Interviewer: The target is an AAA-ATPase-like domain-containing protein from Bacillota.

Target sequence: MKTEYASYINTYPTIFLSFADAKESKRRIVKSIKEQLLNVYDEYACVLEKLSMFEKPKFDLILRGLSDLEDENLEPVDHAISFLMKKCHQYYKKRVMLFIDE

Starting nanobody, numbered sequentially along the chain: QVQLAESGGGLVQAGGSLRLSCAASGRLSDFKIMGWFRQAPGKERDFVAGILIKIGSTYYADSVKGRFTITRDNYKNTLYLQMDSLKPEDTAVYYCKGIRRDPGGRGFSVVWGQGTLVTVSS

Computed backbone of the complex, before any changes:
Amino acid sequence: MKTEYASYINTYPTIFLSFADAKESKRRIVKSIKEQLLNVYDEYACVLEKLSMFEKPKFDLILRGLSDLEDENLEPVDHAISFLMKKCHQYYKKRVMLFIDE
Amino acid sequence: QVQLAESGGGLVQAGGSLRLSCAASGRLSDFKIMGWFRQAPGKERDFVAGILIKIGSTYYADSVKGRFTITRDNYKNTLYLQMDSLKPEDTAVYYCKGIRRDPGGRGFSVVWGQGTLVTVSS
Repeated sequence: MKTEYASYINTYPTIFLSFADAKESKRRIVKSIKEQLLNVYDEYACVLEKLSMFEKPKFDLILRGLSDLEDENLEPVDHAISFLMKKCHQYYKKRVMLFIDE
Repeated sequence: QVQLAESGGGLVQAGGSLRLSCAASGRLSDFKIMGWFRQAPGKERDFVAGILIKIGSTYYADSVKGRFTITRDNYKNTLYLQMDSLKPEDTAVYYCKGIRRDPGGRGFSVVWGQGTLVTVSS
């Protein structure tokens, strides 16, 4: 099991998210996910350097939503995951793996 | 603990320009996102402009697009807000904000400055 995951991680662009630290409330869960996504966006900064004029407004809304750590709205989280997976696919020309750990 | 200190506020006539500075007591590269917010009397604190520090991508509230420019100087550890074509409705206390990783690595913390007053007279 771990050996298979290591192979996928080394082959595909990969996004890791964890709910382990966010078991208490919706606000804390959303905050934890936003913090993790800010970190993931930093890790994939090279993928995000070139944005079309149609992508820029969506990217801006995502950053505004993720930076509001106390807001419980999940739309920025959804959009952030989708946007990054699309950009990673375009950049690396490979499937993007999403791992969710509990 | 990293601190943020704003300066450059003051009284300016409508149509004028002003540049705000936000000095960080630590490195800007330790922040993921930084930005400017403003609070007019009796109103909630509103987003003005932000920057993703690593790649330099900037984003703005619709009300300031084309008039305000956020920049940073990594050597001086300072965030700037150039405000052009100022209007009376831009009158507010302007706050610098940063989101950075906690020293312990457990999460992120939000850092706010104390604010600088901008008054735009007609």

Designer: The structures are models, and any gain, loss or retention of binding is computed rather than measured.

Interviewer: What does T58P do in the binder's CDR2?

Designer: It scores above the starting design and becomes the template for further mutations. Proline keeps threonine's backbone hydrogen bond to target Lys56, while binder Leu52 gains contact with target Leu63. The loop may settle differently, but the contacts at position 58 don't explain the gain.

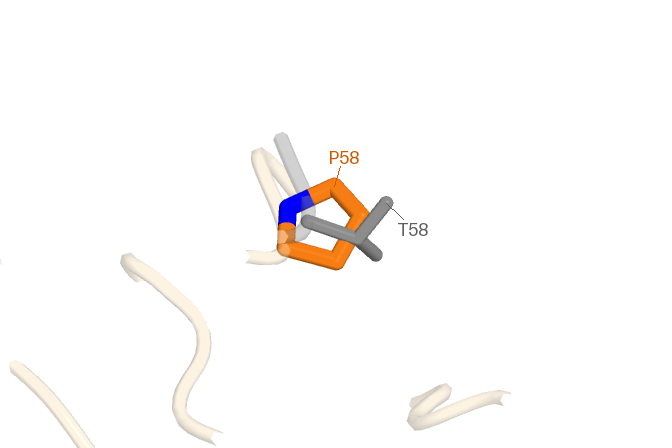
T58P has no target residue close enough to draw; close-ups show old side chains in gray, new ones in orange and target residues in blue. The close-ups each come from a single predicted structure, whose polar contacts are dashed; the text counts only contacts that most of the models share.

Interviewer: And P58T with F108D in CDR3?

Designer: This mutant scores far below the template and has no reliable bound pose. Binder Phe108 lay against target Glu35 and Asn39. Since Thr58 only restores the starting residue, suspicion falls on aspartate, which removes the ring and could put a negative charge beside that glutamate.

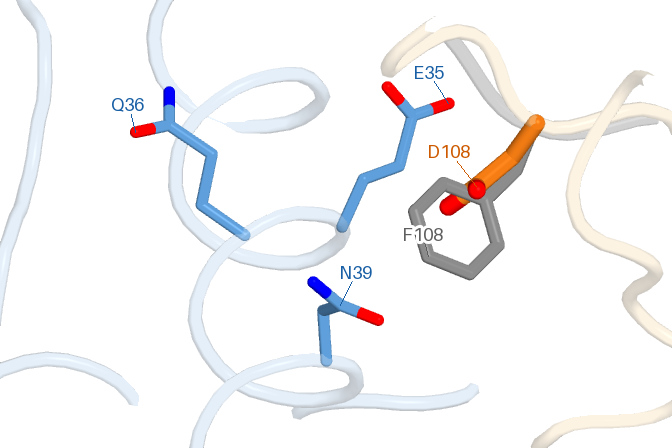
F108D, overlaid on the template's pose, with target Glu35, Gln36 and Asn39.

Interviewer: How does I99L fare in CDR3?

Designer: It scores level with the template, which stays. Leucine touches target Ser67 and Leu69 just as isoleucine does, so either hydrophobic shape seems to fit. Nearby contacts shift, with binder Lys32 replacing Ile33 against target Leu38, but to no net benefit.

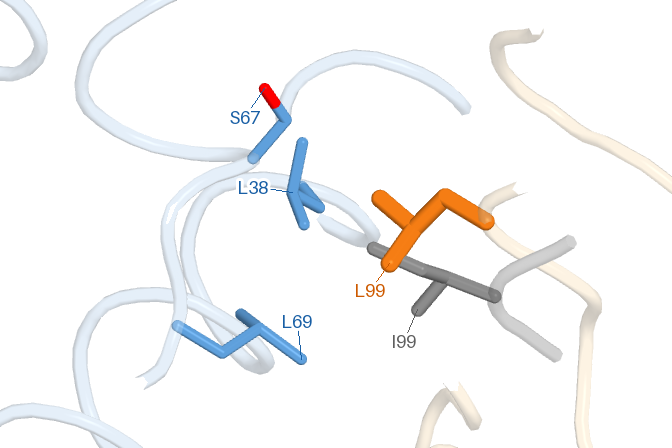
I99L with target Leu38, Ser67 and Leu69.

Interviewer: What about R106Y and G107S in the same loop?

Designer: Predicted binding is about unchanged, so neither is kept. Binder position 106 has no lasting target contact as arginine or tyrosine, and Ser107 only grazes target Glu35, where glycine made no stable contact.

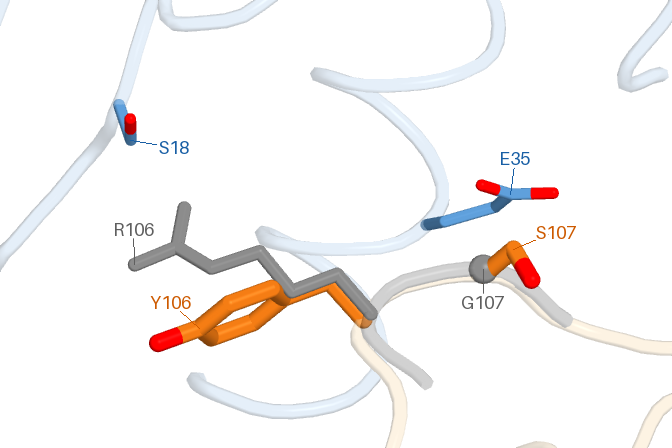
R106Y and G107S with target Ser18 and Glu35.

Interviewer: Take S57H in CDR2 with V110F in CDR3.

Designer: The pair underperforms in silico and is dropped. Both original residues only skimmed the target. His57 now rests against target Lys56 and Phe59 and hydrogen-bonds to Asp60, while Phe110 reaches target Lys31, Glu35 and Leu69. However, binder Lys32, Ile33 and Ile55 lose their respective contacts with target Asn39, Ser67 and Leu48. The added bulk may unseat the rest of the interface.

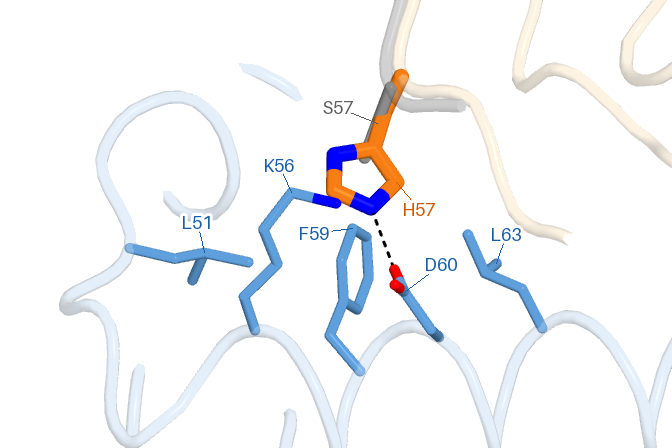
S57H with target Leu51, Lys56, Phe59, Asp60 and Leu63.

Interviewer: What happens with I55Q and F108H?

Designer: They are predicted to impair binding severely, leaving no convincing pose. Binder Ile55, in CDR2, sat against Ala45, Leu48, Glu49 and Phe59, a largely hydrophobic patch on the target's helices. This mutant makes both that contact and the one at Phe108 more polar, and either change could be responsible.

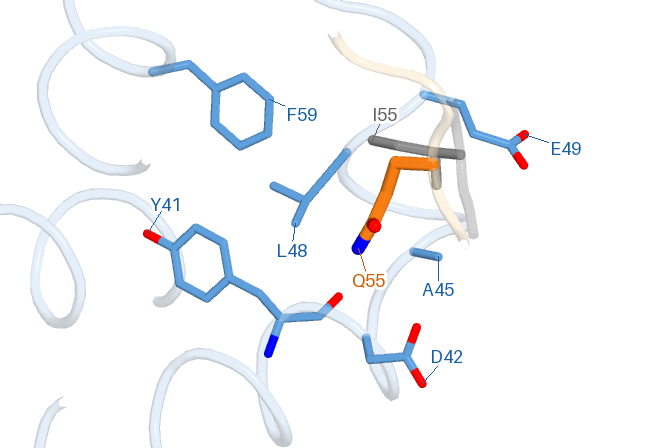
I55Q, overlaid on the template's pose, with target Tyr41, Asp42, Ala45, Leu48, Glu49 and Phe59.

Interviewer: And I55K with G107L?

Designer: That scores far below the template, with no dependable placement. Lysine might seem a partner for target Glu49, but a charge probably sits poorly among the surrounding hydrophobic residues. Leucine could also restrict CDR3 where glycine allowed flexibility, so the cause remains open.

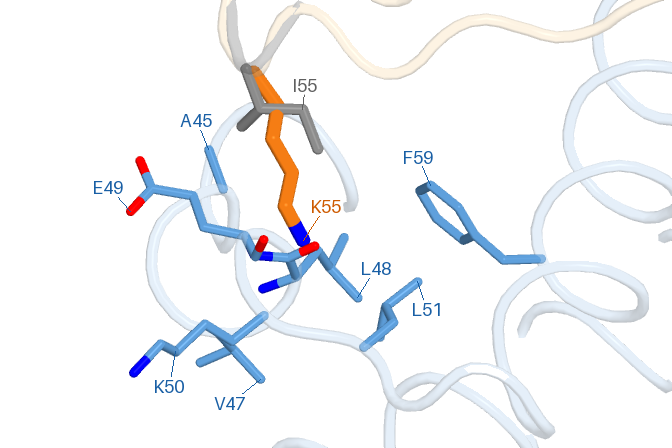
I55K, overlaid on the template's pose, with target residues including Ala45, Leu48, Glu49 and Phe59.

Interviewer: How about K54Y in CDR2 with R101N in CDR3?

Designer: The mutant underperforms badly in silico, and its pose is uncertain. Binder Lys54 lay against target Asp42 and Ala45, while Arg101 brushed target Asn39. Removing two positive charges near an acidic stretch plausibly hurts, though their separate effects are unknown.

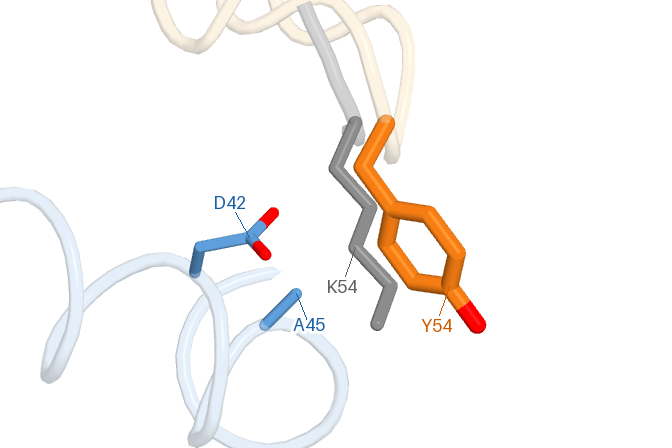
K54Y with target Asp42 and Ala45.

Interviewer: What do P58Q and K97Q do?

Designer: They are predicted to impair binding, so the template stands. Gln58 retains the backbone bond to target Lys56. In CDR3, Lys97 donated a hydrogen bond to the backbone of target Ser67, which the shorter glutamine hardly reaches. Binder Leu52 also loses target Leu63, and Lys32 and Ile33 each lose a contact. Either mutation could contribute.

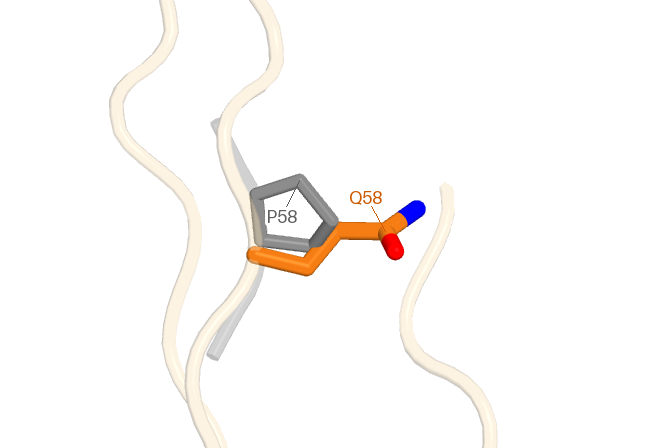
P58Q, with no target residue near enough to draw.

Interviewer: And I55Q paired with S57A?

Designer: It scores far below the template and yields no trustworthy pose. Binder Ser57 only skirted target Lys56, Phe59 and Leu63, so losing Ile55 from its hydrophobic patch looks the likelier cause. That fits the other mutants with a polar residue at 55, although each carries a second mutation.

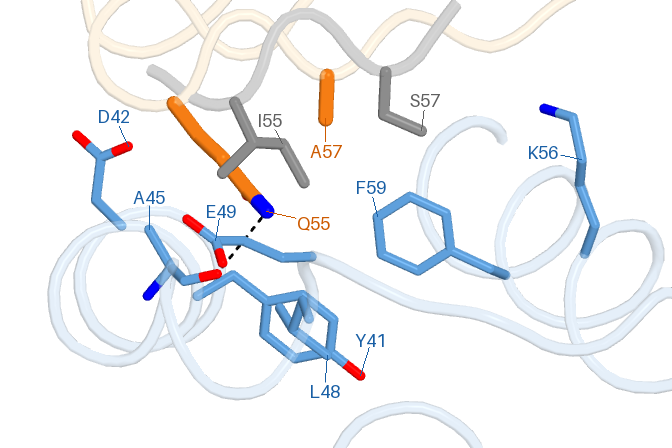
I55Q and S57A with target residues including Ala45, Leu48, Lys56 and Phe59.

Interviewer: What about F108W alone?

Designer: It is predicted to impair binding sharply, with no well-defined complex. Tryptophan is still aromatic, but its larger ring may not fit against target Glu35 and Asn39. Together with the aspartate and histidine mutants, this suggests a need for phenylalanine's particular size and nonpolar character.

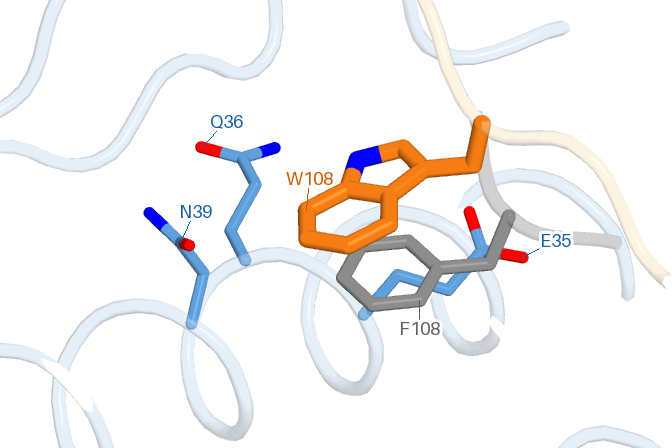
F108W with target Glu35, Gln36 and Asn39.

Interviewer: How do L52N and P58I fare in CDR2?

Designer: Together they score far below the template, and no pose is convincing. Binder Leu52 made a hydrophobic contact with target Leu63, for which asparagine seems a poor substitute. Branched isoleucine might also disturb the backbone that bonds to target Lys56. The two effects can't be separated.

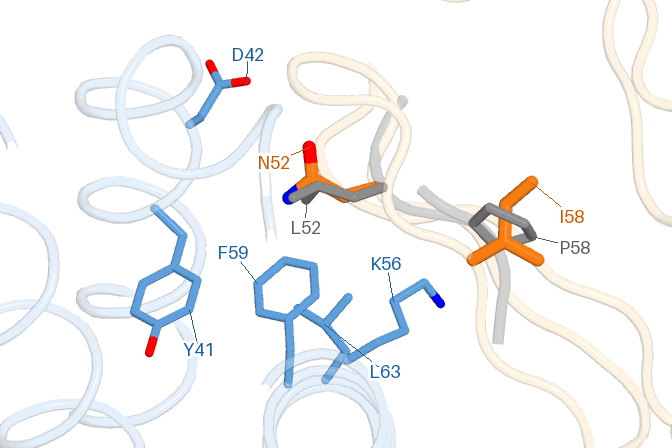
L52N and P58I, overlaid on the template's pose, with target Tyr41, Asp42, Lys56, Phe59 and Leu63.

Interviewer: Take Y59V in CDR2 with K97Y.

Designer: This pair underperforms heavily in silico and cannot be placed reliably. Binder Tyr59 spanned target Asp60, Leu63 and Arg64 and hydrogen-bonded to Ser67. Valine has neither its reach nor its hydroxyl. Tyrosine at 97 also removes the amine that bonded to the same serine's backbone, so both losses may matter.

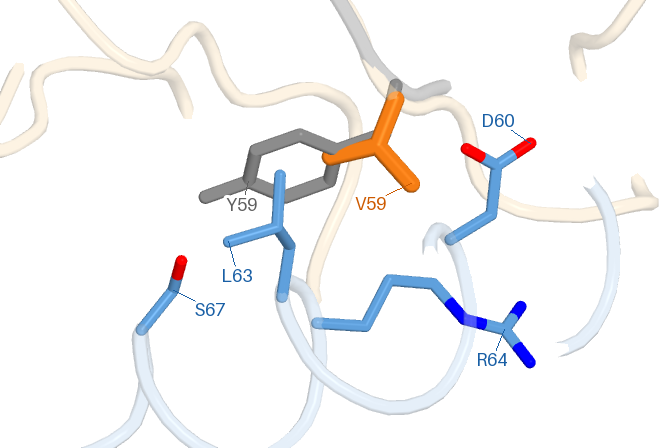
Y59V with target Asp60, Leu63, Arg64 and Ser67.

Interviewer: What about L52M with I99L?

Designer: The mutant scores far above the template and replaces it. Met52 keeps leucine's contact with target Leu63 and extends to Tyr41 and Asp42. Leu99 still touches target Ser67 and Leu69, while binder Lys32 loses its hydrogen bond to target Asn39. Because I99L alone was neutral, methionine probably drives the gain, its longer, flexible chain bridging two helical stretches.

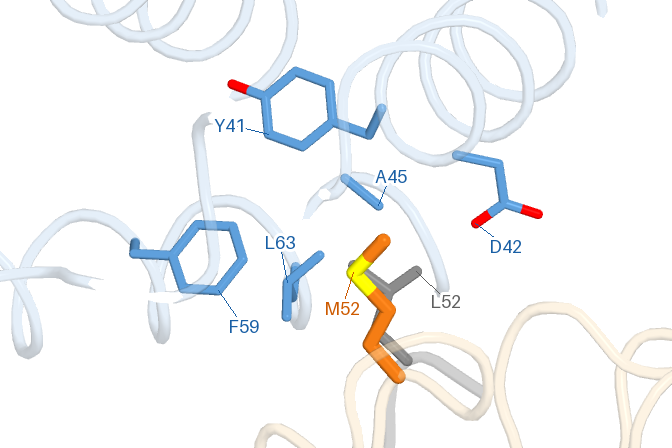
L52M with target Tyr41, Asp42, Ala45, Phe59 and Leu63.

Interviewer: And K32Q in CDR1 with G105S in CDR3?

Designer: They are predicted to improve binding, and both enter the template. Binder Lys32 formed a salt bridge with target Asp42. Glutamine instead hydrogen-bonds to Asp42 and the backbone of target Leu38, lying against both. Binder Arg101 takes up the salt bridge, and Ile33 shifts from target Leu38 to Leu63. Position 105 has no persistent target contact before or after. The new network is a plausible explanation, but neither mutation appears alone.

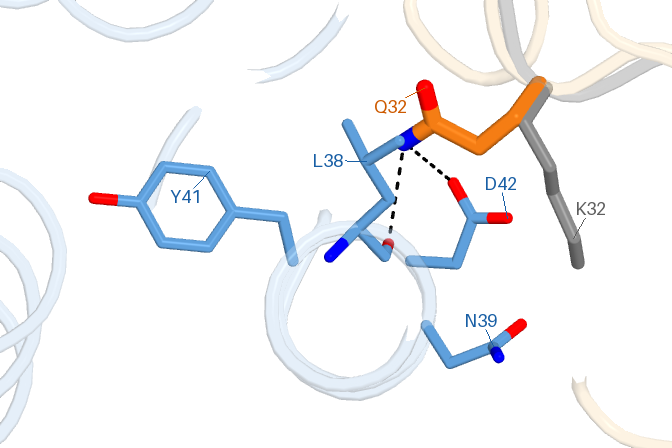
K32Q with target Leu38, Asn39, Tyr41 and Asp42.

Interviewer: What does P58A do?

Designer: It scores on a par with the template, so proline stays. Alanine preserves the backbone bond to target Lys56, which suggests that proline's ring is not essential here.

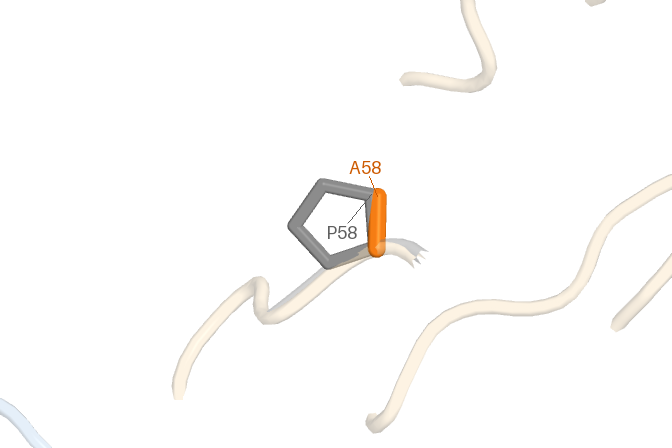
P58A, with no target residue within drawing range.

Interviewer: How about S57Y with R106T?

Designer: They perform about as well as the template in silico and aren't carried forward. Where serine made glancing contacts, Tyr57 touches target Leu51, Lys56, Phe59, Asp60 and Leu63 and hydrogen-bonds to Asp60. Thr106 keeps the backbone bond that Arg106 now makes to target Asn39. Binder Lys97 regains its bond to target Ser67, but Pro58 loses its bond to target Lys56. The gains and losses may cancel.

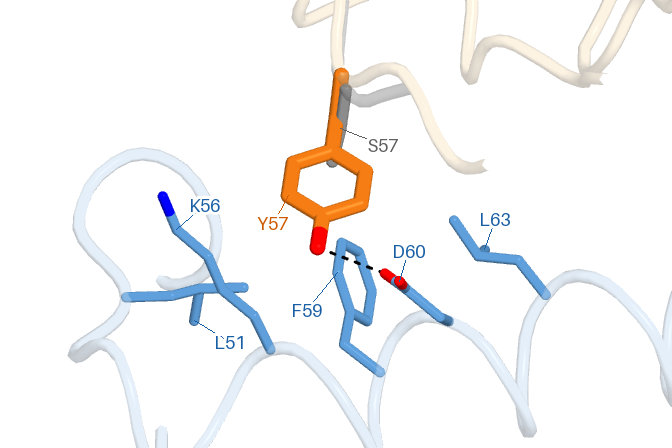
S57Y with target Leu51, Lys56, Phe59, Asp60 and Leu63.

Interviewer: And I33V in CDR1?

Designer: Predicted binding holds steady, and the template keeps isoleucine. Binder Ile33 rests against target Leu63 and Ser67, whereas the shorter valine only brushes Ser67. That packing apparently contributes little.

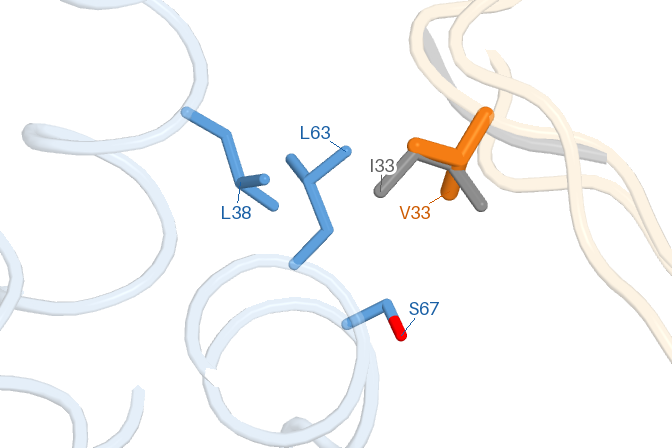
I33V with target Leu38, Leu63 and Ser67.

Interviewer: Which design comes out best overall?

Designer: The template carrying K32Q, L52M, T58P, I99L and G105S. It scores far above the starting nanobody, and its interface is predicted with confidence.

Its sequence is: QVQLAESGGGLVQAGGSLRLSCAASGRLSDFQIMGWFRQAPGKERDFVAGIMIKIGSPYYADSVKGRFTITRDNYKNTLYLQMDSLKPEDTAVYYCKGLRRDPGSRGFSVVWGQGTLVTVSS

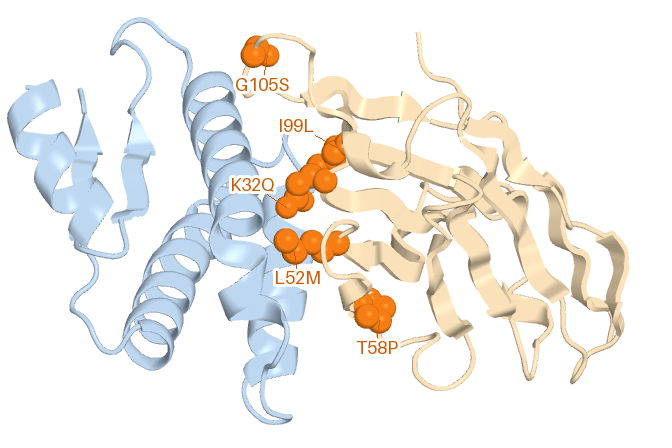
The final complex, with the target in pale blue, the binder in pale orange and side chains that differ from the start as orange spheres.

Interviewer: What does this target want from a binder?

Designer: The predictions favor well-fitted hydrophobic and aromatic side chains against its helices. That means methionine at binder position 52 for target Tyr41 and Leu63, isoleucine at 55 for the patch around target Leu48 and Phe59, tyrosine at 59 along target Asp60, Leu63 and Arg64, and phenylalanine at 108 against target Glu35, Leu38 and Asn39.

Around target Asp42, they favor hydrogen-bond donors and positive charge, supplied by binder Gln32, Lys54 and Arg101. Proline or alanine serves at binder position 58, whose backbone bonds to target Lys56, and either isoleucine or leucine fits at 99.

They argue against replacing Phe108, even with a larger aromatic. With less certainty, since the mutations come in pairs, they also disfavor polar residues at 52 or 55, shrinking Tyr59, and removing the charges at 54 and 101 together. Mutants with a ring at 57 add contacts without a predicted gain, so new contacts seem most useful when the existing fit survives.